Scientist: The target is the carrier domain of the PKS-NRPS hybrid synthetase psoA from Aspergillus fumigatus: TPTEARLRDVWKNVLGDIASSIPIRRSSDFFSVGGNSLILLALKAEIAQVFGVGLSVSELFQASTLELLAARLDGTS

The starting antibody Fv, numbered sequentially along each chain, is: VH: QVQLVQSGAEVKKPGASVKVSCKASGYTFTHYNLNWMRQAPGQGLEWMGWILPSDGDTTYADKFQGRVTFTLDTSISTAYMELSRLRSDDTAVYYCARPNWKENGAALAYWGQGTLVTVSS VL: DVVMTQSPLSLPVTLGQPASISCRSSQSLLRSNGYTELHWYLQKPGQSPQLLIYLVSNRASGVPDRFSGSGSGTDFTLKISRVEAEDVGVYYCMQNYHLPHTFGQGTKLEIK

The predicted pose of the binder on its target:
């Protein structure tokens, strides 16, 4: 989806070199592809910048795959 | 529909503080960052920072760091901007605004009506 | 800080004629995904700013098609094909890719 495409780019930015060697798919889990708690804070900040949406750390842990996080962003009203 | 309604005009003396409110309606308050801008008379717009209503996390432009505080009262869907140690060059119209990411990306789609703060001795 | 430089700062235009406003950023606004975080706002006399164009070239809802935006990287243009009386106001470009977010100085459009 368009949200997943934009979010994938965000993941690539925060993961850096890790993302250059690994395909990021809909089912990819942020922590399985090399994310950690520190990088998660960077993800939170980048989502705020790119989408204008503030997600808590708890919300990011709960929606840890690309498709789940994109669905959470699509659910904003 | 979506509305951001700000508190009324304020007149303050140098050295005082001012607290401007921004009441949100027509959307889920915790879903979008709330941005604060100001505009001095006859001048352009200046971004002051934002607050994430989901957890209260804030980002302040360096120029305002140490003098500005953004807060929330989520029970009444209201954000506040407090600016302390006011100077005459803080005279401006202050705005709150939020994006509408599905429609317009991160561009600021909805703006409050503005609050004039006048700082004079 | 990313500096946004607009020209002209004052733009008197004859009703019905075209108008063009330039905006230049001191750093690229292009994201790796191809989106460019440059937006245009119109502040009509006595009003709050309103979103006019987002992501370089997309018109916000309700904005007439006589408004168009173009550009890339650091150089951007807003065009009005035929200026109408309701177009009077100050036009701002704005970037929200780099922190802090910054606006251009504004271009005041007037009917002469």
């Amino acid at each position: 989806t368009p949200t997943e495409a934009r979010l994938r780019d965000v993941w690539k930015n925060v993961l850096g070199d890790i993302a250059s060697s690994i395909p990021i798919r809909r089912s990819s889990d942020f922590f399985s592809v090399g994310g950690n708690s520190l990088i998660l804070l960077a993800l939170k900040a980048e989502i705020a910048q790119v989408f204008g949406v503030g997600l808590s750390v708890s919300e990011l842990f709960q929606a840890s795959t690309l498709e789940l996080l994109a669905a959470r962003l699509d659910g904003t009203s | 529909q979506v509305q951001l309604v700000q508190s009324g005009a304020e007149v303050k003396k140098p050295g005082a503080s001012v607290k401007v409110s921004c009441k949100a309606s027509g959307y889920t308050f915790t879903h979008y960052n709330l941005n604060w801008m100001r505009q001095a008379p006859g001048q352009g717009l200046e971004w002051m920072g934002w607050i994430l209503p989901s957890d209260g996390d804030t980002t302040y432009a360096d120029k305002f760091q140490g003098r500005v505080t953004f807060t929330l009262d989520t029970s009444i869907s209201t954000a506040y901007m407090e600016l302390s140690r006011l100077r005459s060059d803080d005279t401006a119209v202050y705005y709150c605004a939020r994006p509408n990411w599905k429609e317009n990306g991160a561009a600021l789609a909805y703006w409050g009506q503005g609050t004039l703060v006048t700082v004079s001795s | 800080d990313v500096v946004m430089t607009q020209s002209p700062l004052s733009l008197p235009v004859t009703l019905g004629q075209p108008a063009s406003i330039s905006c230049r950023s001191s750093q690229s606004l292009l994201r790796s995904n191809g989106y460019t975080e440059l937006h245009w706002y119109l502040q009509k006399p006595g009003q709050s700013p309103q979103l006019l164009i987002y992501l370089v070239s997309n018109r916000a809802s309700g904005v007439p098609d006589r408004f168009s935006g173009s550009g890339s990287g650091t150089d951007f243009t807003l065009k009005i094909s035929r200026v109408e009386a309701e177009d009077v106001g100050v036009y701002y470009c704005m970037q929200n890719y780099h922190l802090p977010h910054t606006f251009g100085q504004g271009t005041k459009l007037e009917i002469k």

All structures and binding outcomes here are computed predictions rather than measurements.

The first step is VL S32→Y, in CDR-L1. How does it do?

Colleague: It scores far above the start and is carried forward. Serine only grazes target N13, whereas tyrosine lies against target D9, V10, N13 and E46 and hydrogen-bonds to E46. The ring probably fills space between helices that serine cannot span.

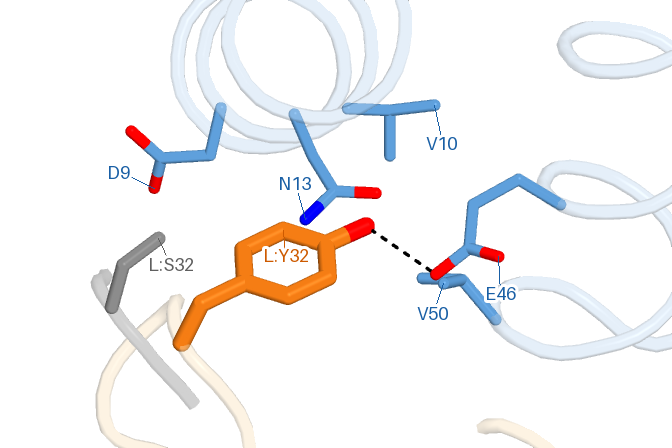
VL S32→Y, with the old side chain gray, the new one orange, and target D9, V10, N13, E46 and V50 blue. Here and below, any dashes link polar atoms that lie close in one sampled model; the text follows the consensus of the predictions, so the two can differ.

Scientist: What about VH W101→G in CDR-H3, together with VL Y32→S?

Colleague: That pair scores far below the best design so far. Tryptophan had rested against target T3, F51, V53 and L73, with hydrogen bonds to T76 and the L73 backbone. The variant cannot be placed reliably, so its contacts are unknown. Removing both aromatic side chains plausibly strips away much of the packing.

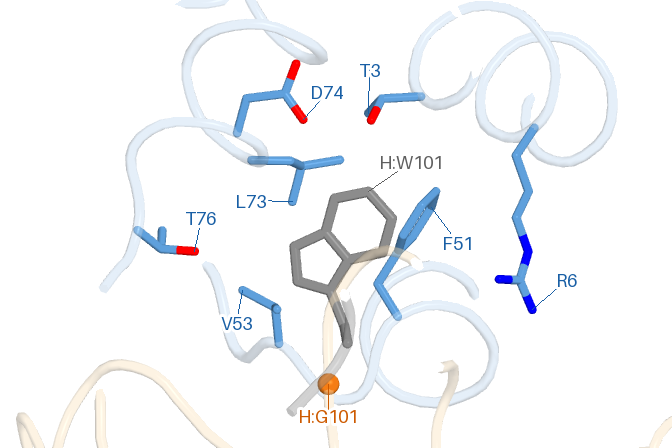
VH W101→G beside target T3, F51, V53, L73 and T76.

Scientist: And VH N33→V, in CDR-H1?

Colleague: It scores above the best design so far and is kept. Asparagine's hydrogen bonds to the backbone of target A48 and G54 disappear, but valine adds packing on A48 and preserves the contacts with G52 and V53. VH H31 also gains a backbone bond to target G54. A compact nonpolar group seems to suit this spot.

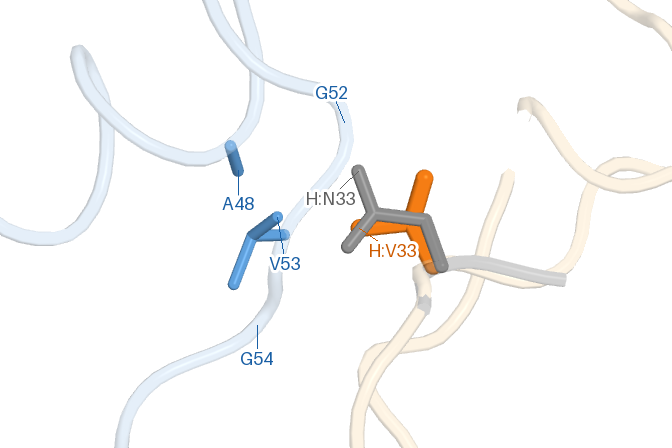
VH N33→V with target A48, G52, V53 and G54.

Scientist: Suppose VH V33→I comes with VL Y32→H.

Colleague: The result scores far below the best design so far. Isoleucine holds on to target G52 but loses A48 and V53. Histidine merely brushes target N13, and VL Y35 loses its hydrogen bond to target R6. Both sites lose packing, so neither mutation can take the blame alone.

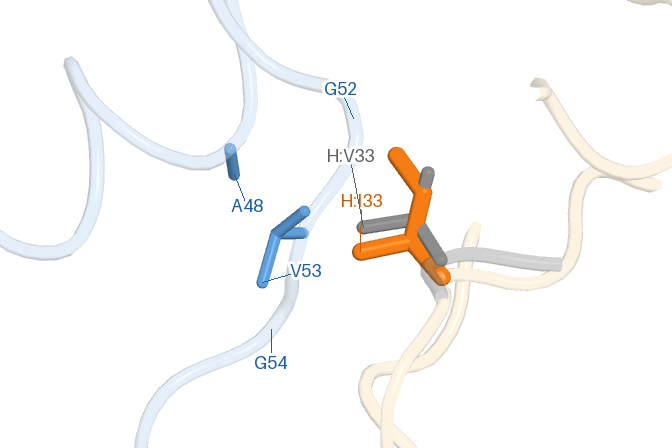
VH V33→I near target A48, G52, V53 and G54.

Scientist: What does VL Y32→S do by itself?

Colleague: It scores far below the tyrosine version. Serine makes no lasting target contact, and the VL Y35 bond to target R6 goes again. VL E37 gains a salt bridge to target R6, and VH K102 a bond to the target T76 backbone, but these apparently cannot replace the ring's packing and its bond to target E46.

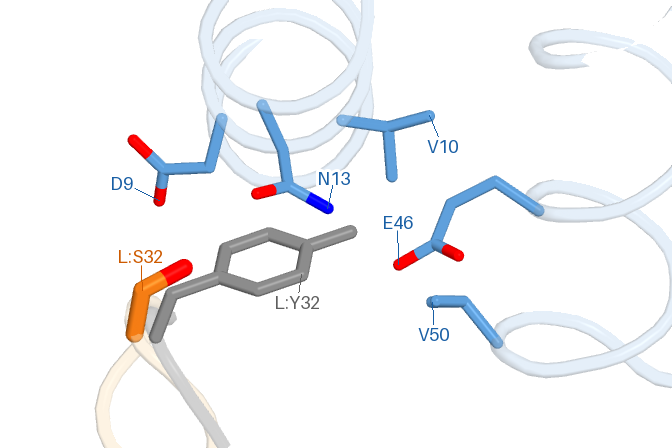
VL Y32→S facing target D9, V10, N13 and E46.

Scientist: In CDR-H2, how does VH D55→Y fare?

Colleague: This step scores far below the best design so far. Aspartate had formed a salt bridge with target K44, which neutral tyrosine cannot do. Lost charge pairing or added bulk could be responsible, but there is no trustworthy model of the new complex.

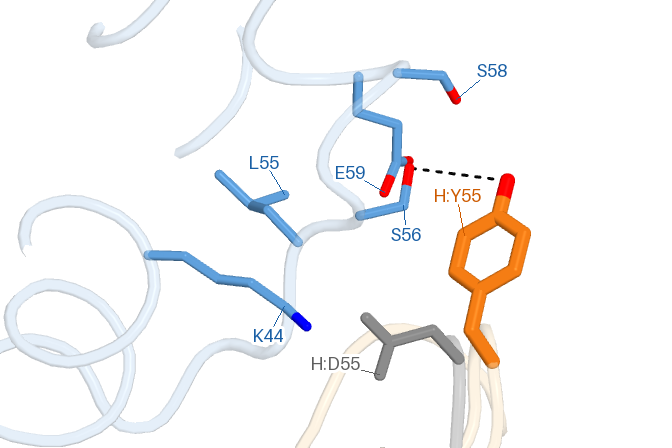
VH D55→Y with target K44, L55, S56 and E59.

Scientist: What if VL Y32→S is paired with VL N33→Y, shifting the tyrosine along CDR-L1?

Colleague: Together they score below the best design so far. VL N33 had touched target D9; the tyrosine replacing it covers D9, V10 and N13 and hydrogen-bonds to E46, while VL S32 bonds to target N13. The shifted ring seems to do part of the old one's job, though without packing against target E46.

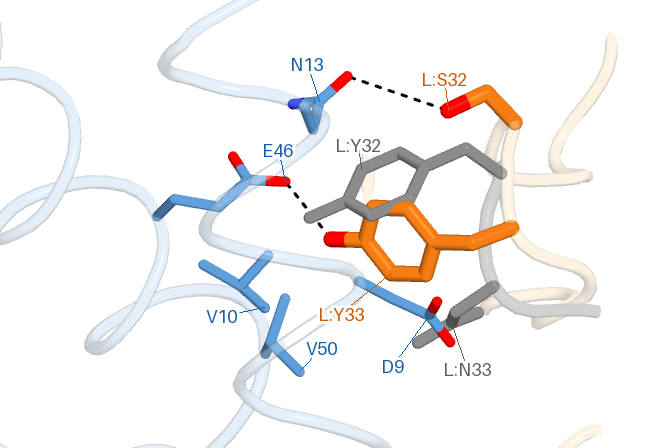
VL N33→Y and VL Y32→S beside target D9, V10, N13 and E46.

Scientist: How about VH Y27→R, in CDR-H1?

Colleague: Arginine scores below tyrosine. The old ring only skims target S77, and arginine finds no stable partner. Nearby, VH T28 and VH H31 lose their bonds to target S77, with VH H31 now meeting target L55 and E59, and VH V33 leaves target A48. The tyrosine may therefore act indirectly, by shaping the loop.

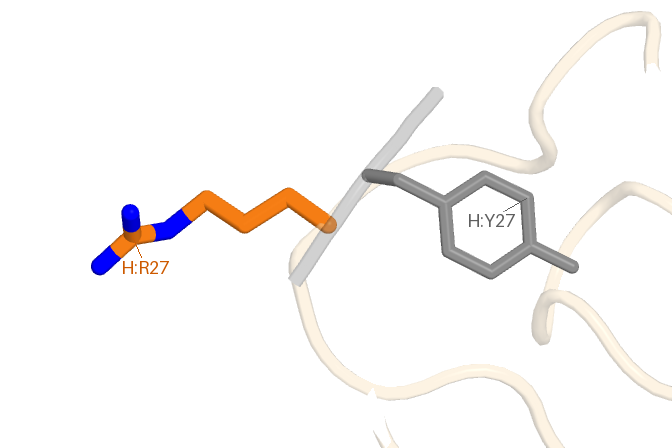
VH Y27→R, with the old binder laid onto the new pose and no target residue close enough to draw.

Scientist: And VH S54→D, in CDR-H2?

Colleague: It scores below the best design so far. Serine's hydrogen bond to the target G54 backbone gives way to bonds with the backbone and side chain of target S56. However, the new carboxylate sits near target E59, and repulsion probably outweighs that gain.

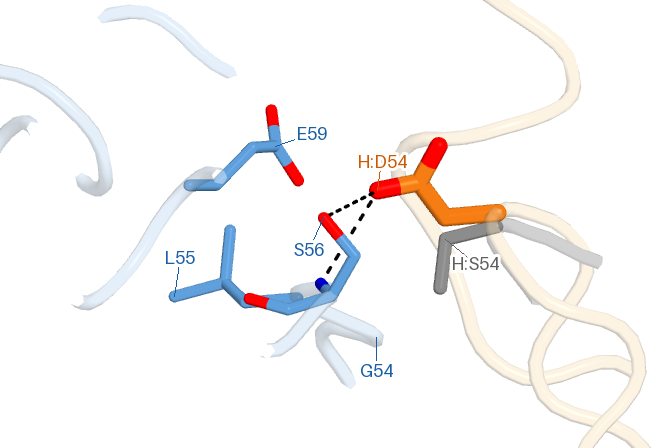
VH S54→D near target G54, L55, S56 and E59.

Scientist: What happens with VH W50→L in the same CDR?

Colleague: Leucine scores far below tryptophan. The broad indole had lain against target A48 and Q49 on a helix. A smaller side chain presumably cannot cover that surface, although the variant's placement is too uncertain to tell.

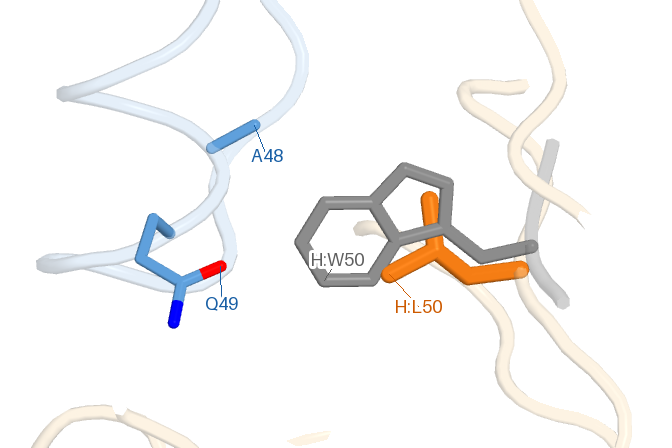
VH W50→L beside target A48 and Q49.

Scientist: Next is VH A106→L, in CDR-H3.

Colleague: That mutation scores far below the best design so far. Alanine sits just within reach of target Q49 through G52. Leucine presses on Q49, and VL R31 gains a bond to that residue's backbone, but VH V33 loses target A48 and VH W101 loses target T76. The extra bulk may wedge the surfaces apart.

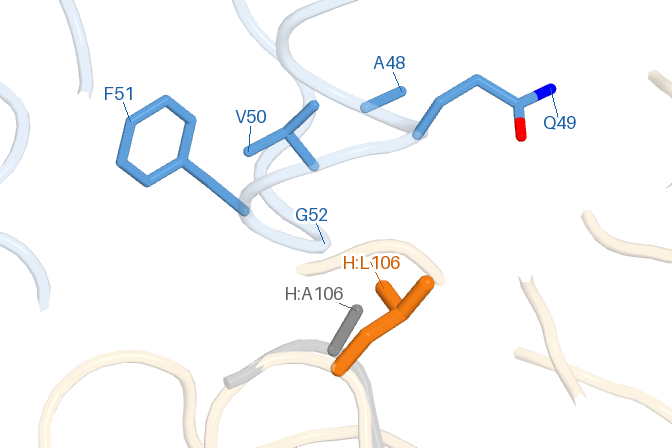
VH A106→L with target A48 through G52.

Scientist: Back in CDR-H1, what does VH H31→T give?

Colleague: A design that scores below the best so far. Threonine retains the backbone bond to target G54 and the packing on T76, but both it and VH T28 lack the former bonds to target S77. VH Y32 picks up target V53 while VH W101 lets go of T76. A looser hold on the target's tail may contribute.

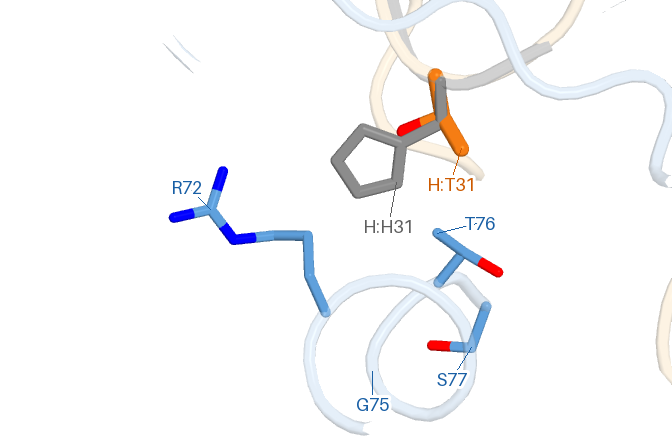
VH H31→T near target R72, G75, T76 and S77.

Scientist: And VH H31→F?

Colleague: It scores about level with histidine, which stays. The bonds to target S77 vanish here too, and VH Y32 shifts from target T76 to V53. Unlike threonine, though, phenylalanine adds its own packing on target V53 and L73, which may offset the losses.

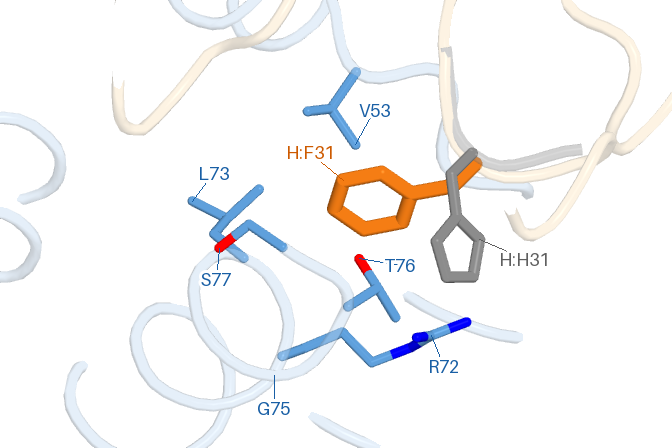
VH H31→F with target V53, L73, T76 and S77.

Scientist: How does VH H31→Y do alongside VH W101→F?

Colleague: The combination scores far below the best design so far. Tyrosine meets target V53 and T76 and bonds to the L73 backbone instead of S77. Phenylalanine keeps only target F51 from tryptophan's broad footprint and has no ring NH to donate a hydrogen bond. VH K102 also loses its bond to target D74. The missing indole is a plausible cause, but neither mutation is tested alone.

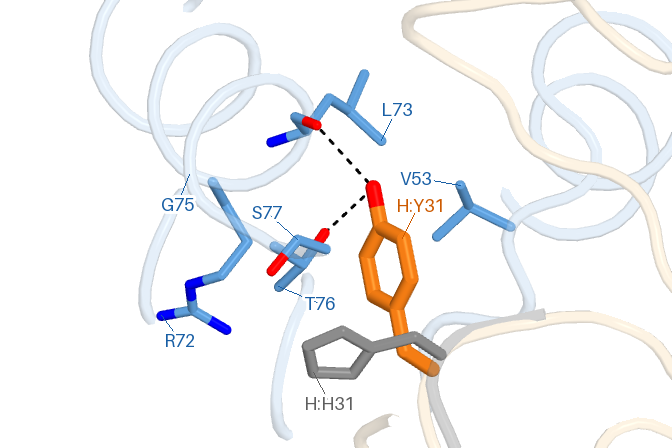
VH H31→Y beside target V53, L73, T76 and S77.

Scientist: What about VH L52→N in CDR-H2 with VL Y97→N in CDR-L3?

Colleague: This pair scores above the best design so far, and both are kept. VH N52 still lies on target G54 and adds a bond to the L55 backbone, while VH S54 gains one to the target S56 backbone. VL N97 gives up the backbone bond to target Q49, and some contacts with target R6, A48 and V50 go too. Better pairing with the exposed target loop may explain the gain, but credit cannot be divided between the mutations.

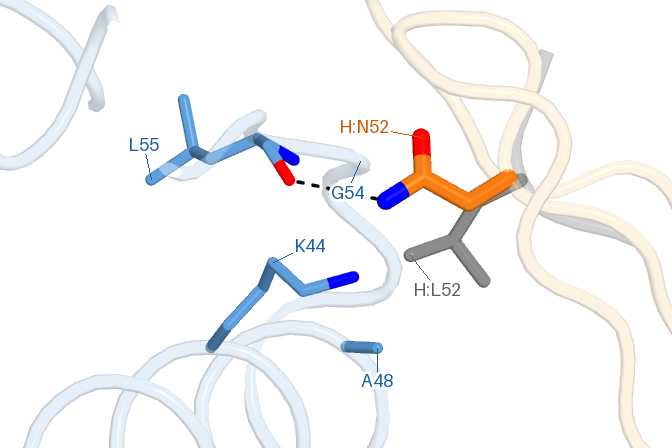
VH L52→N with target K44, A48, G54 and L55.

Scientist: Which design ranks highest overall?

Colleague: The one carrying VH N33→V, VH L52→N, VL S32→Y and VL Y97→N. It scores far above the start and has a confidently predicted interface: VH: QVQLVQSGAEVKKPGASVKVSCKASGYTFTHYVLNWMRQAPGQGLEWMGWINPSDGDTTYADKFQGRVTFTLDTSISTAYMELSRLRSDDTAVYYCARPNWKENGAALAYWGQGTLVTVSS VL: DVVMTQSPLSLPVTLGQPASISCRSSQSLLRYNGYTELHWYLQKPGQSPQLLIYLVSNRASGVPDRFSGSGSGTDFTLKISRVEAEDVGVYYCMQNNHLPHTFGQGTKLEIK

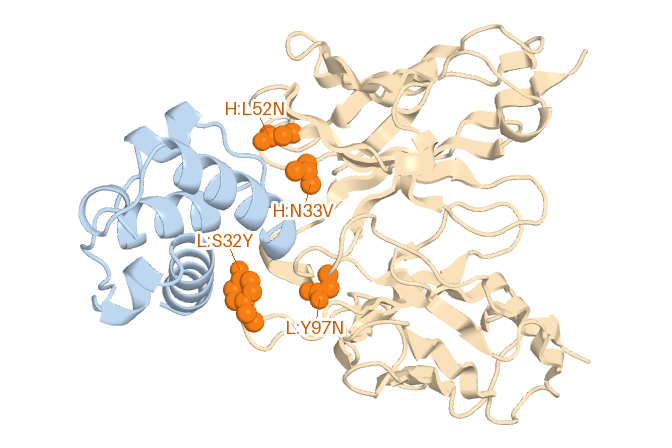
The final complex, with the target pale blue, the binder pale orange and side chains that differ from the start as orange spheres.

Scientist: So what does this target want from a binder?

Colleague: The predictions favor large aromatics against its helices: tyrosine at VL 32 for target D9, V10, N13 and E46, and tryptophan at VH 50 for target A48 and Q49. VH W101 covers the patch around target F51, V53 and L73, though it is only ever changed in pairs.

Near target G52, they favor compact nonpolar residues, valine at VH 33 and alanine at VH 106. Along target G54 to S56, the best design offers neutral hydrogen-bonding groups, VH N52 and VH S54, with VH D55 and VH D57 pairing with target K44. Toward the target's tail, histidine or phenylalanine suits VH 31, and tyrosine is preferred to arginine at VH 27.

For predicted binding, avoid shrinking the aromatic anchors, crowding VH 106, removing the acid at VH 55, or placing a negative charge at VH 54 beside target E59.